Student: The target is a helix-turn-helix protein from Gammaproteobacteria: MDNAECLSSIVGKELKKLRKEAGYNLGQFAKLINKSEQQLFRYERCVNKIDIDTLINSLIILDTDIALFFTRITKIYNKEEDSLCRTPVINI

The starting binder is a nanobody: EVQLVESGGGLVQPGRSLTLSCAASGFTVSKNPVGWYRQAPGKQRELVAAINGGNLIYADSVKGRFTISRDNAKNSIYLQMNSLRPEDTALYYCAAHLLAELRAYWGQGTQVTVSS

The two are predicted to dock like this:
Amino acid sequence: MDNAECLSSIVGKELKKLRKEAGYNLGQFAKLINKSEQQLFRYERCVNKIDIDTLINSLIILDTDIALFFTRITKIYNKEEDSLCRTPVINI
Amino acid sequence: EVQLVESGGGLVQPGRSLTLSCAASGFTVSKNPVGWYRQAPGKQRELVAAINGGNLIYADSVKGRFTISRDNAKNSIYLQMNSLRPEDTALYYCAAHLLAELRAYWGQGTQVTVSS
């Protein structure tokens, strides 16, 4: 796959972190963003790429500063340049 | 102008009931995720209950005791709180998440205190 999927993996991991820090379980949050639990699980593990509208809606539900979120993504990407952008530990 | 106004808080004894109300203006409650959150002193704000479309969401700590409902004609949401416990003591906030405006709106909160 390409380098864009490495960024999507960082995004999915950070989304999961923010969701858990906010105290939502997977089922609760999925209902809040009008997605199935399976769809959300796949976004967080980057099995499926999250679309921008779903991501932004998720950040609004999490009451997260959208600009600061992407600043954090950039910082993580730059620090993990030599490590693989993790595809979540998903093996086909 | 978007506004959320909570009411119905107060001091009650353990085991009693309260109903919280949230009157919304400037948006339609049936078309946006809306709900109740609470924050006790020194703790993080946490979900209590929410409605998004046909989905009802509850925190595990309140399932079976609290019921969220919506009255579309009055553009209001409610929280029926039964079997109240001291650990339910918190400032309760009404919130709405408006995707069209890329932000959440919060009320000022209504205090619920459960003590002997």
């Amino acid at each position: 796959m390409d380098n864009a999927e490495c960024l999507s993996s960082i995004v999915g991991k950070e989304l999961k972190k923010l969701r858990k820090e906010a105290g939502y379980n997977l089922g609760q949050f999925a209902k809040l963003i009008n997605k199935s639990e399976q769809q959300l699980f796949r976004y967080e593990r980057c099995v499926n790429k999250i679309d921008i509208d779903t991501l932004i809606n998720s950040l609004i539900i999490l009451d997260t500063d959208i600009a600061l979120f992407f600043t954090r993504i950039t910082k993580i990407y730059n620090k993990e340049e030599d490590s693989l952008c993790r595809t979540p530990v998903i093996n086909i | 102008e978007v506004q959320l106004v909570e009411s119905g808080g107060g001091l009650v004894q353990p085991g009693r009931s309260l109903t919280l109300s949230c009157a919304a203006s400037g948006f339609t409650v049936s078309k946006n995720p809306v709900g109740w959150y609470r924050q006790a002193p020194g703790k993080q704000r946490e979900l209590v209950a929410a409605i998004n479309g046909g989905n009802l969401i509850y925190a595990d700590s309140v399932k079976g005791r609290f019921t969220i409902s919506r009255d579309n004609a009055k553009n209001s949401i409610y929280l029926q709180m039964n079997s109240l416990r001291p650990e339910d003591t918190a400032l309760y906030y009404c919130a709405a998440h408006l995707l069209a405006e890329l932000r959440a709106y919060w009320g000022q909160g209504t205090q619920v205190t459960v003590s002997s």

Tutor: All the structures and binding outcomes here are computer predictions, not measurements.

Student: The first step is N52L, numbering straight along each chain. The binder's N52, in CDR2, hydrogen-bonds to the backbone of target K31 and L32 and rests against L32. Would you estimate that this improves, impairs or maintains binding?

Tutor: It likely impairs binding severely. The model finds no convincing placement for the binder, probably because leucine's side chain cannot make those hydrogen bonds. The starting design remains the incumbent.

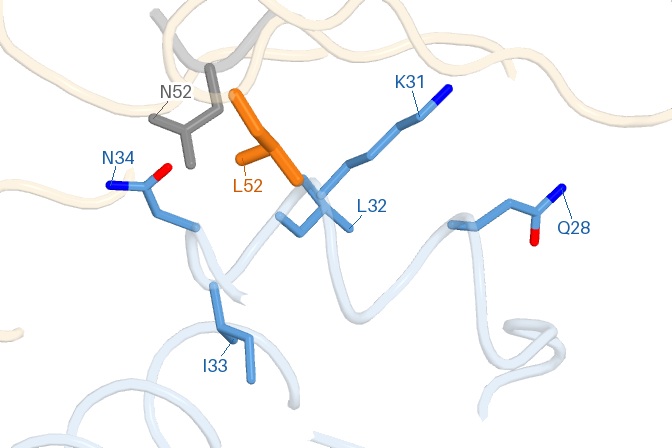
N52L overlaid on the earlier pose, with the old side chain gray, the new one orange, and target residues including K31, L32 and N34 blue. Each close-up shows one of several predicted models, with close polar atoms joined by dashes; the text follows the consensus of the predictions, so the two can differ.

Student: A104 in CDR3 just grazes target I60 and D63. Is A104L expected to increase affinity?

Tutor: No, a decrease is expected. Leucine meets target D63, while binder H97 gains contact with target N57 and I60, and binder L102 with target I56. Those added contacts don't explain the loss, though the extra bulk may shift the loop unfavorably.

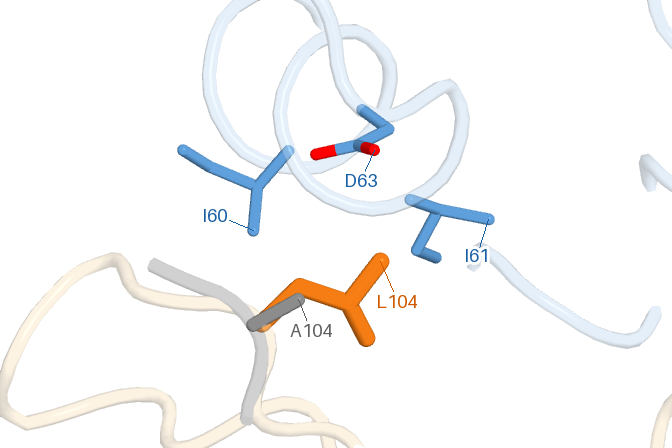
A104L beside target I60, I61 and D63.

Student: L102 in CDR3 leans on target I60. Quick sanity check on L102N: gain, loss or wash?

Tutor: A predicted loss. Asparagine still reaches I60, but a polar amide is presumably a poorer partner for that hydrocarbon side chain.

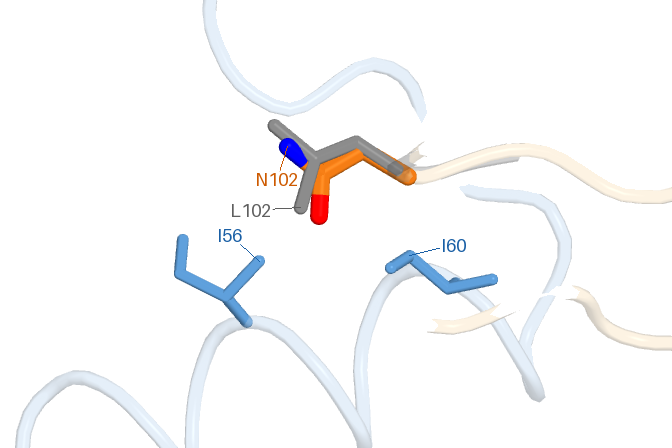
L102N with target I56 and I60.

Student: Back to N52 and its bonds to the backbone of target K31 and L32. What is your estimate for N52I?

Tutor: Binding likely suffers badly, and no reliable complex emerges. Like leucine, isoleucine has no side-chain donor for the target's carbonyls, which may be the shared problem.

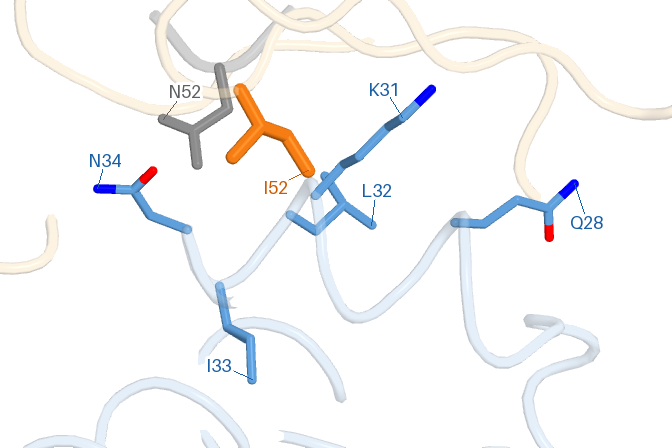
N52I overlaid on the earlier pose, near target K31, L32 and N34.

Student: Should A104I raise affinity, given how lightly the alanine touches target I60 and D63?

Tutor: No, affinity is expected to fall. Isoleucine makes fuller contact with both, so filling this space seems to cost more than it returns.

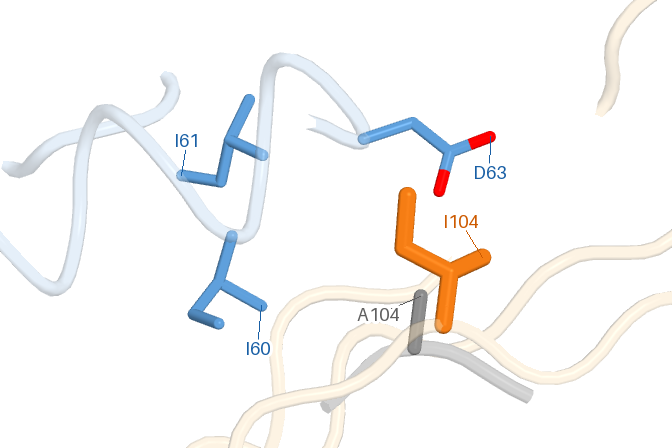
A104I beside target I60, I61 and D63.

Student: N55 in CDR2 lies against target K31. Is N55D a gain, a loss or a wash?

Tutor: A computed gain, making this the new incumbent. Aspartate stays against K31, and binder N52 adds a hydrogen bond to target N34. A negative charge suits a neighboring lysine, but a small adjustment of the loop could matter as much.

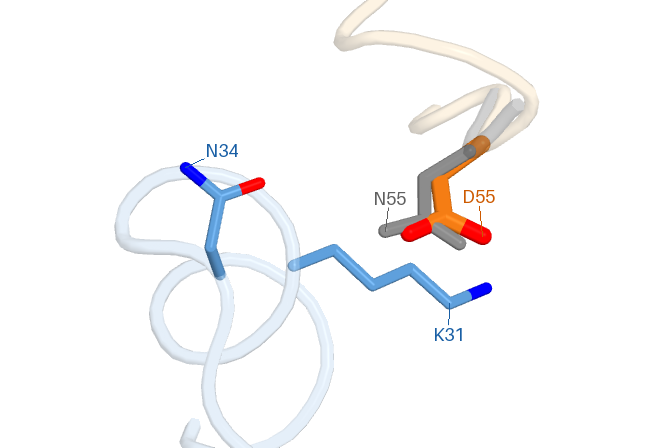
N55D with target K31 and N34.

Student: In this incumbent, L99 in CDR3 contacts target N57. Does L99D improve, impair or maintain binding?

Tutor: It likely impairs it. Aspartate loses N57 and only brushes target I60. A short, charged side chain probably covers this helix poorly and is costly to remove from water.

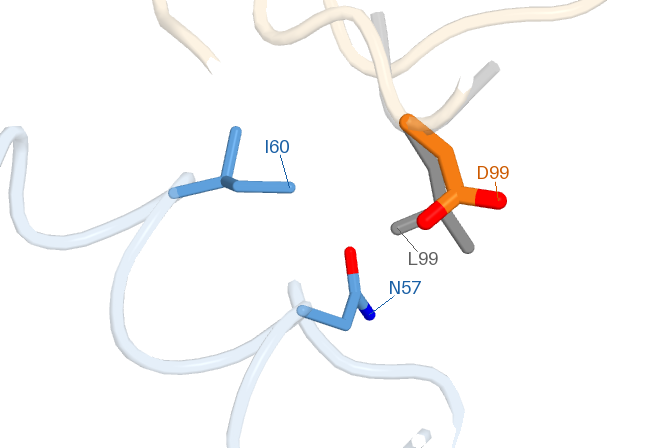
L99D near target N57 and I60.

Student: A100 in CDR3 has no lasting contact with the target. Is an increase in affinity expected from A100E?

Tutor: No change is expected, so alanine stays. Glutamate finds no steady partner either, and presumably faces solvent.

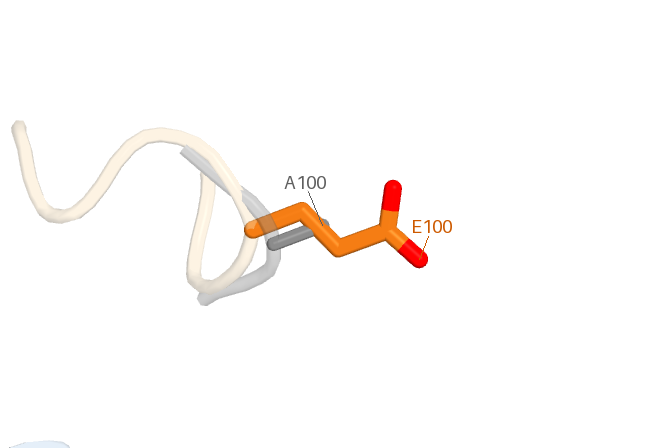
A100E, with no target residue close enough to draw.

Student: Now L99F, again replacing the leucine that touches target N57. Gain, loss or wash?

Tutor: A predicted gain, and it joins N55D in the incumbent. Phenylalanine spans target N57, I60 and I61. Its broad ring plausibly shields the two isoleucines better than leucine does.

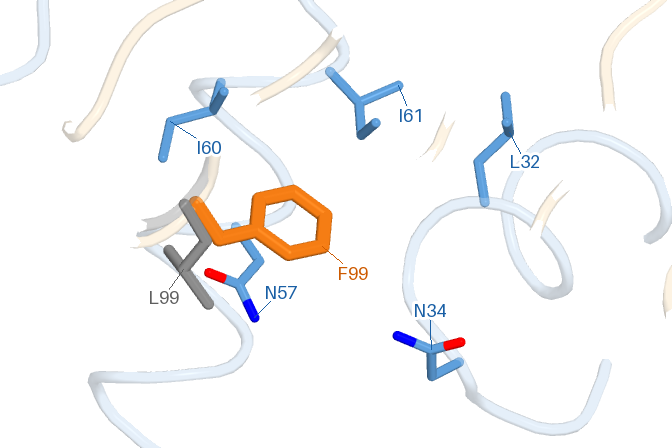
L99F among target L32, N34, N57, I60 and I61.

Student: R103 in CDR3 makes only glancing contact with target I60. How do you estimate R103V affects binding?

Tutor: It likely impairs binding greatly, leaving no trustworthy bound arrangement. So slight a contact doesn't explain that. Arginine may support the loop's shape, or branched valine may distort it.

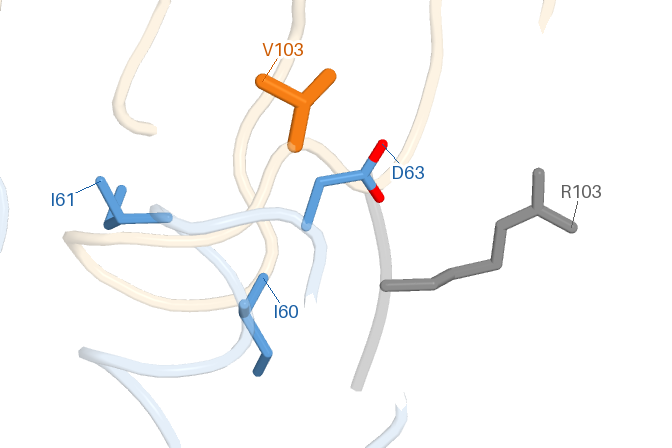
R103V overlaid on the earlier pose, near target I60, I61 and D63.

Student: H97 in CDR3 sits against target I60 and I61. Is H97Y expected to bind more tightly?

Tutor: No, predicted affinity is about level, and the incumbent stands. Tyrosine keeps both contacts, while binder P33 in CDR1 loses target I61. Any benefit from the larger ring may be offset.

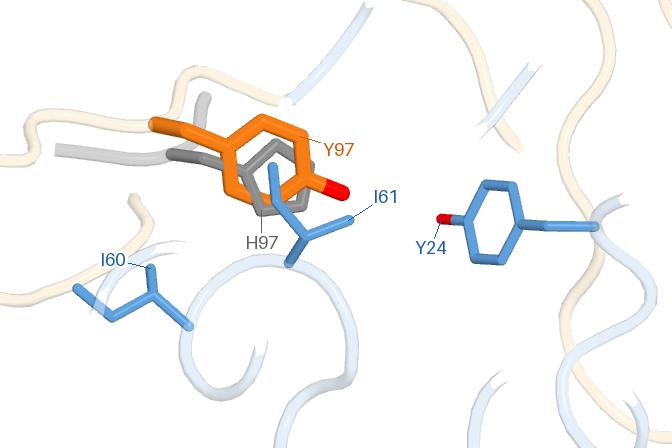
H97Y with target Y24, I60 and I61.

Student: And H97M, replacing that same ring beside target I60 and I61: gain, loss or wash?

Tutor: A wash in the model, so it isn't kept. Methionine holds only I61, and binder P33 again loses that residue. Its greasier character may make up for the reduced contact.

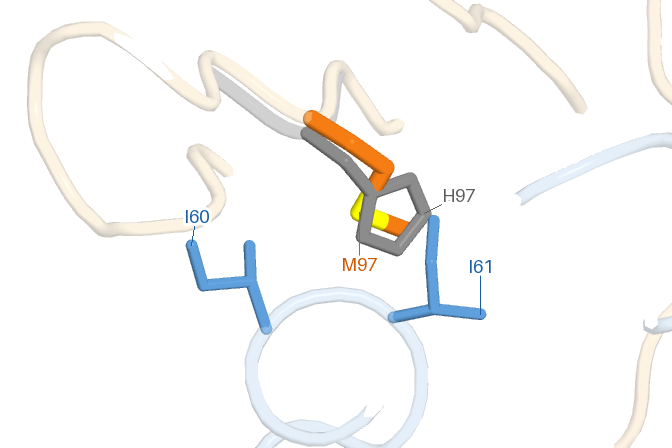
H97M beside target I60 and I61.

Student: L102V shortens the leucine resting on target I60. Does that improve, impair or maintain binding?

Tutor: It likely maintains it, and leucine stays. Valine still touches I60. Taken with the asparagine swap, this suggests that being nonpolar matters more here than length.

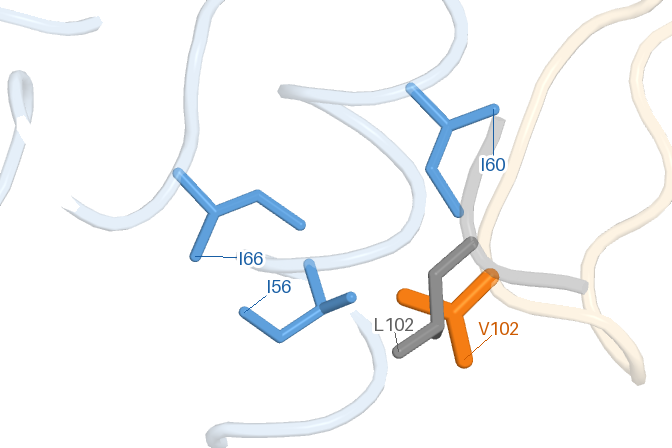
L102V near target I56, I60 and I66.

Student: Is A104D expected to increase affinity? The alanine still only skims target I60 and D63.

Tutor: No, a large decrease is expected. Aspartate hardly reaches target I60 and I61, while binder P33 loses I61 and binder F99 loses I60. Repulsion from target D63 may compound the trouble larger side chains have here.

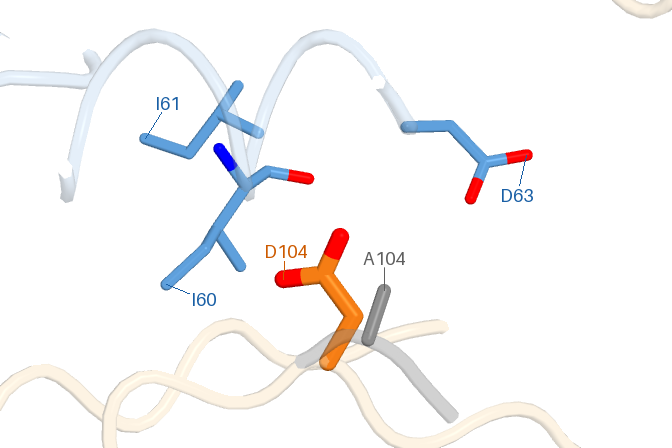
A104D beside target I60, I61 and D63.

Student: A50 in CDR2 is just within reach of target L32. Quick check on A50L: gain, loss or wash?

Tutor: A modelled loss. Leucine settles against L32, but binder H97 loses target I60. Bulk here may nudge another part of the interface out of place.

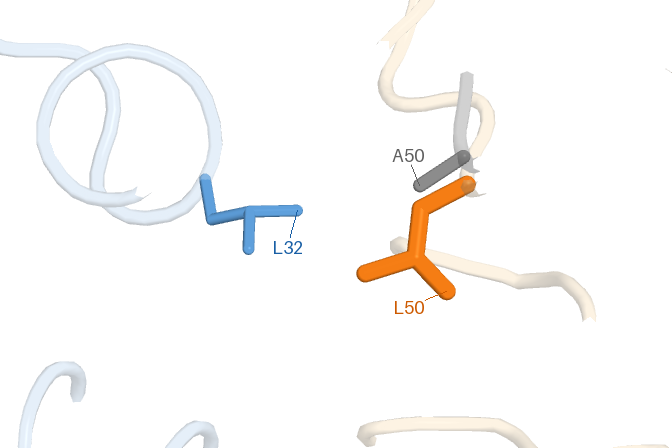
A50L with target L32.

Student: D55Q removes the charge from the aspartate lying against target K31. What is your estimate?

Tutor: Binding is likely maintained, and the incumbent keeps aspartate. Glutamine still contacts K31, and binder W106 gains a hydrogen bond to target D63. A negative charge at 55 therefore seems unnecessary.

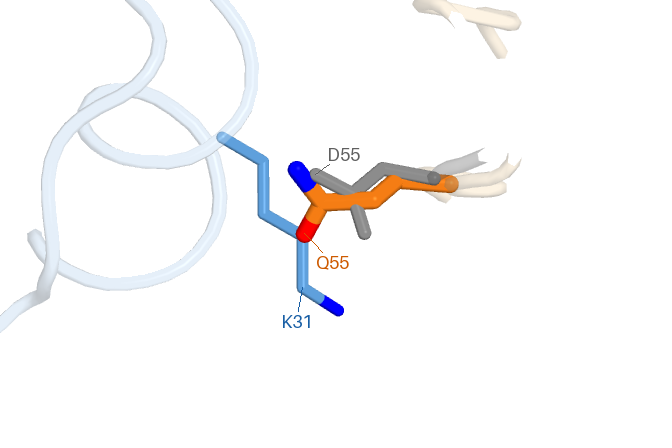
D55Q beside target K31.

Student: Is H97F expected to raise affinity over the histidine that contacts target I60 and I61?

Tutor: Yes, an increase is expected, and the swap enters the incumbent. Phenylalanine keeps both contacts, while in the binder's framework Y37 comes against target Y24 and W106 hydrogen-bonds to target D63. Since tyrosine and methionine bring no gain, the isoleucines may favor a flat, wholly nonpolar ring.

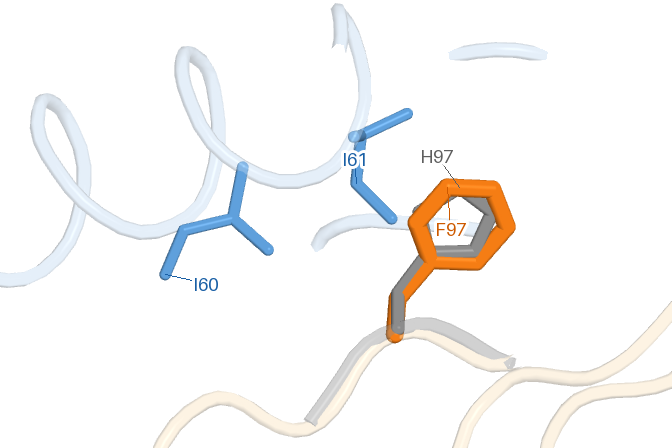
H97F with target I60 and I61.

Student: N52 now hydrogen-bonds to target N34 as well as the backbone of K31 and L32. Is N52D a gain, a loss or a wash?

Tutor: A heavy predicted loss, with no dependable docking, so asparagine stays. Aspartate has nearly the same shape but lacks the amide NH2, which points to hydrogen-bond donation as the need here.

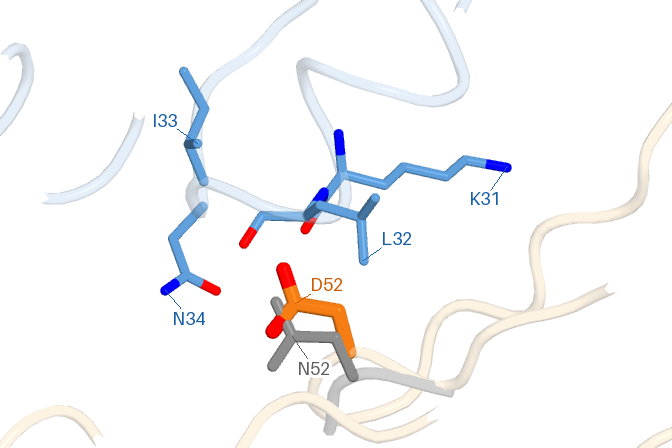
N52D overlaid on the earlier pose, near target K31, L32, I33 and N34.

Student: Which design comes out best overall?

Tutor: N55D+H97F+L99F, which is predicted to bind far better than the start: EVQLVESGGGLVQPGRSLTLSCAASGFTVSKNPVGWYRQAPGKQRELVAAINGGDLIYADSVKGRFTISRDNAKNSIYLQMNSLRPEDTALYYCAAFLFAELRAYWGQGTQVTVSS

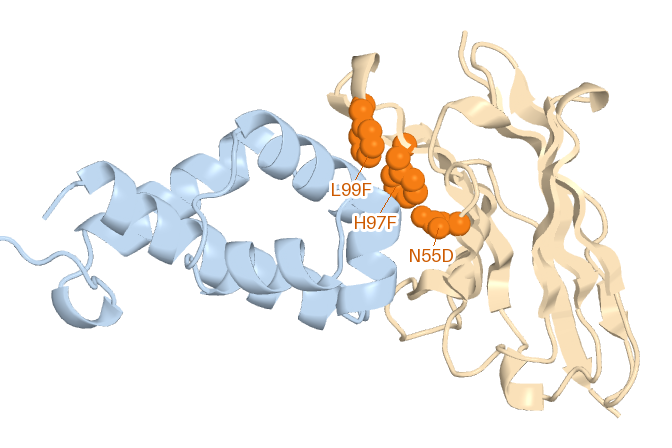
The whole final complex, target pale blue and binder pale orange, with the side chains of N55D+H97F+L99F as orange spheres.

Student: So what does this target want from a binder?

Tutor: The predictions favor nonpolar cover for the target helix bearing N57, I60 and I61, with phenylalanine at binder positions 97 and 99, leucine or valine at 102, and P33 alongside. In CDR2 they favor asparagine at 52, bonding to target N34 and the backbone of K31 and L32, and aspartate or glutamine at 55 beside target K31.

Other modelled contacts go untested by swaps. Binder Y37 and L47 meet target Y24, binder L47, I57 and the Y58 backbone meet target Q28, and binder R45 and W106 engage target D63 through a salt bridge and a hydrogen bond.

The predictions also favor keeping alanine at binder positions 50 and 104, and arginine over valine at 103. They argue against aspartate at 99 and asparagine at 102, and strongly against aspartate at 104 or giving up the amide at 52.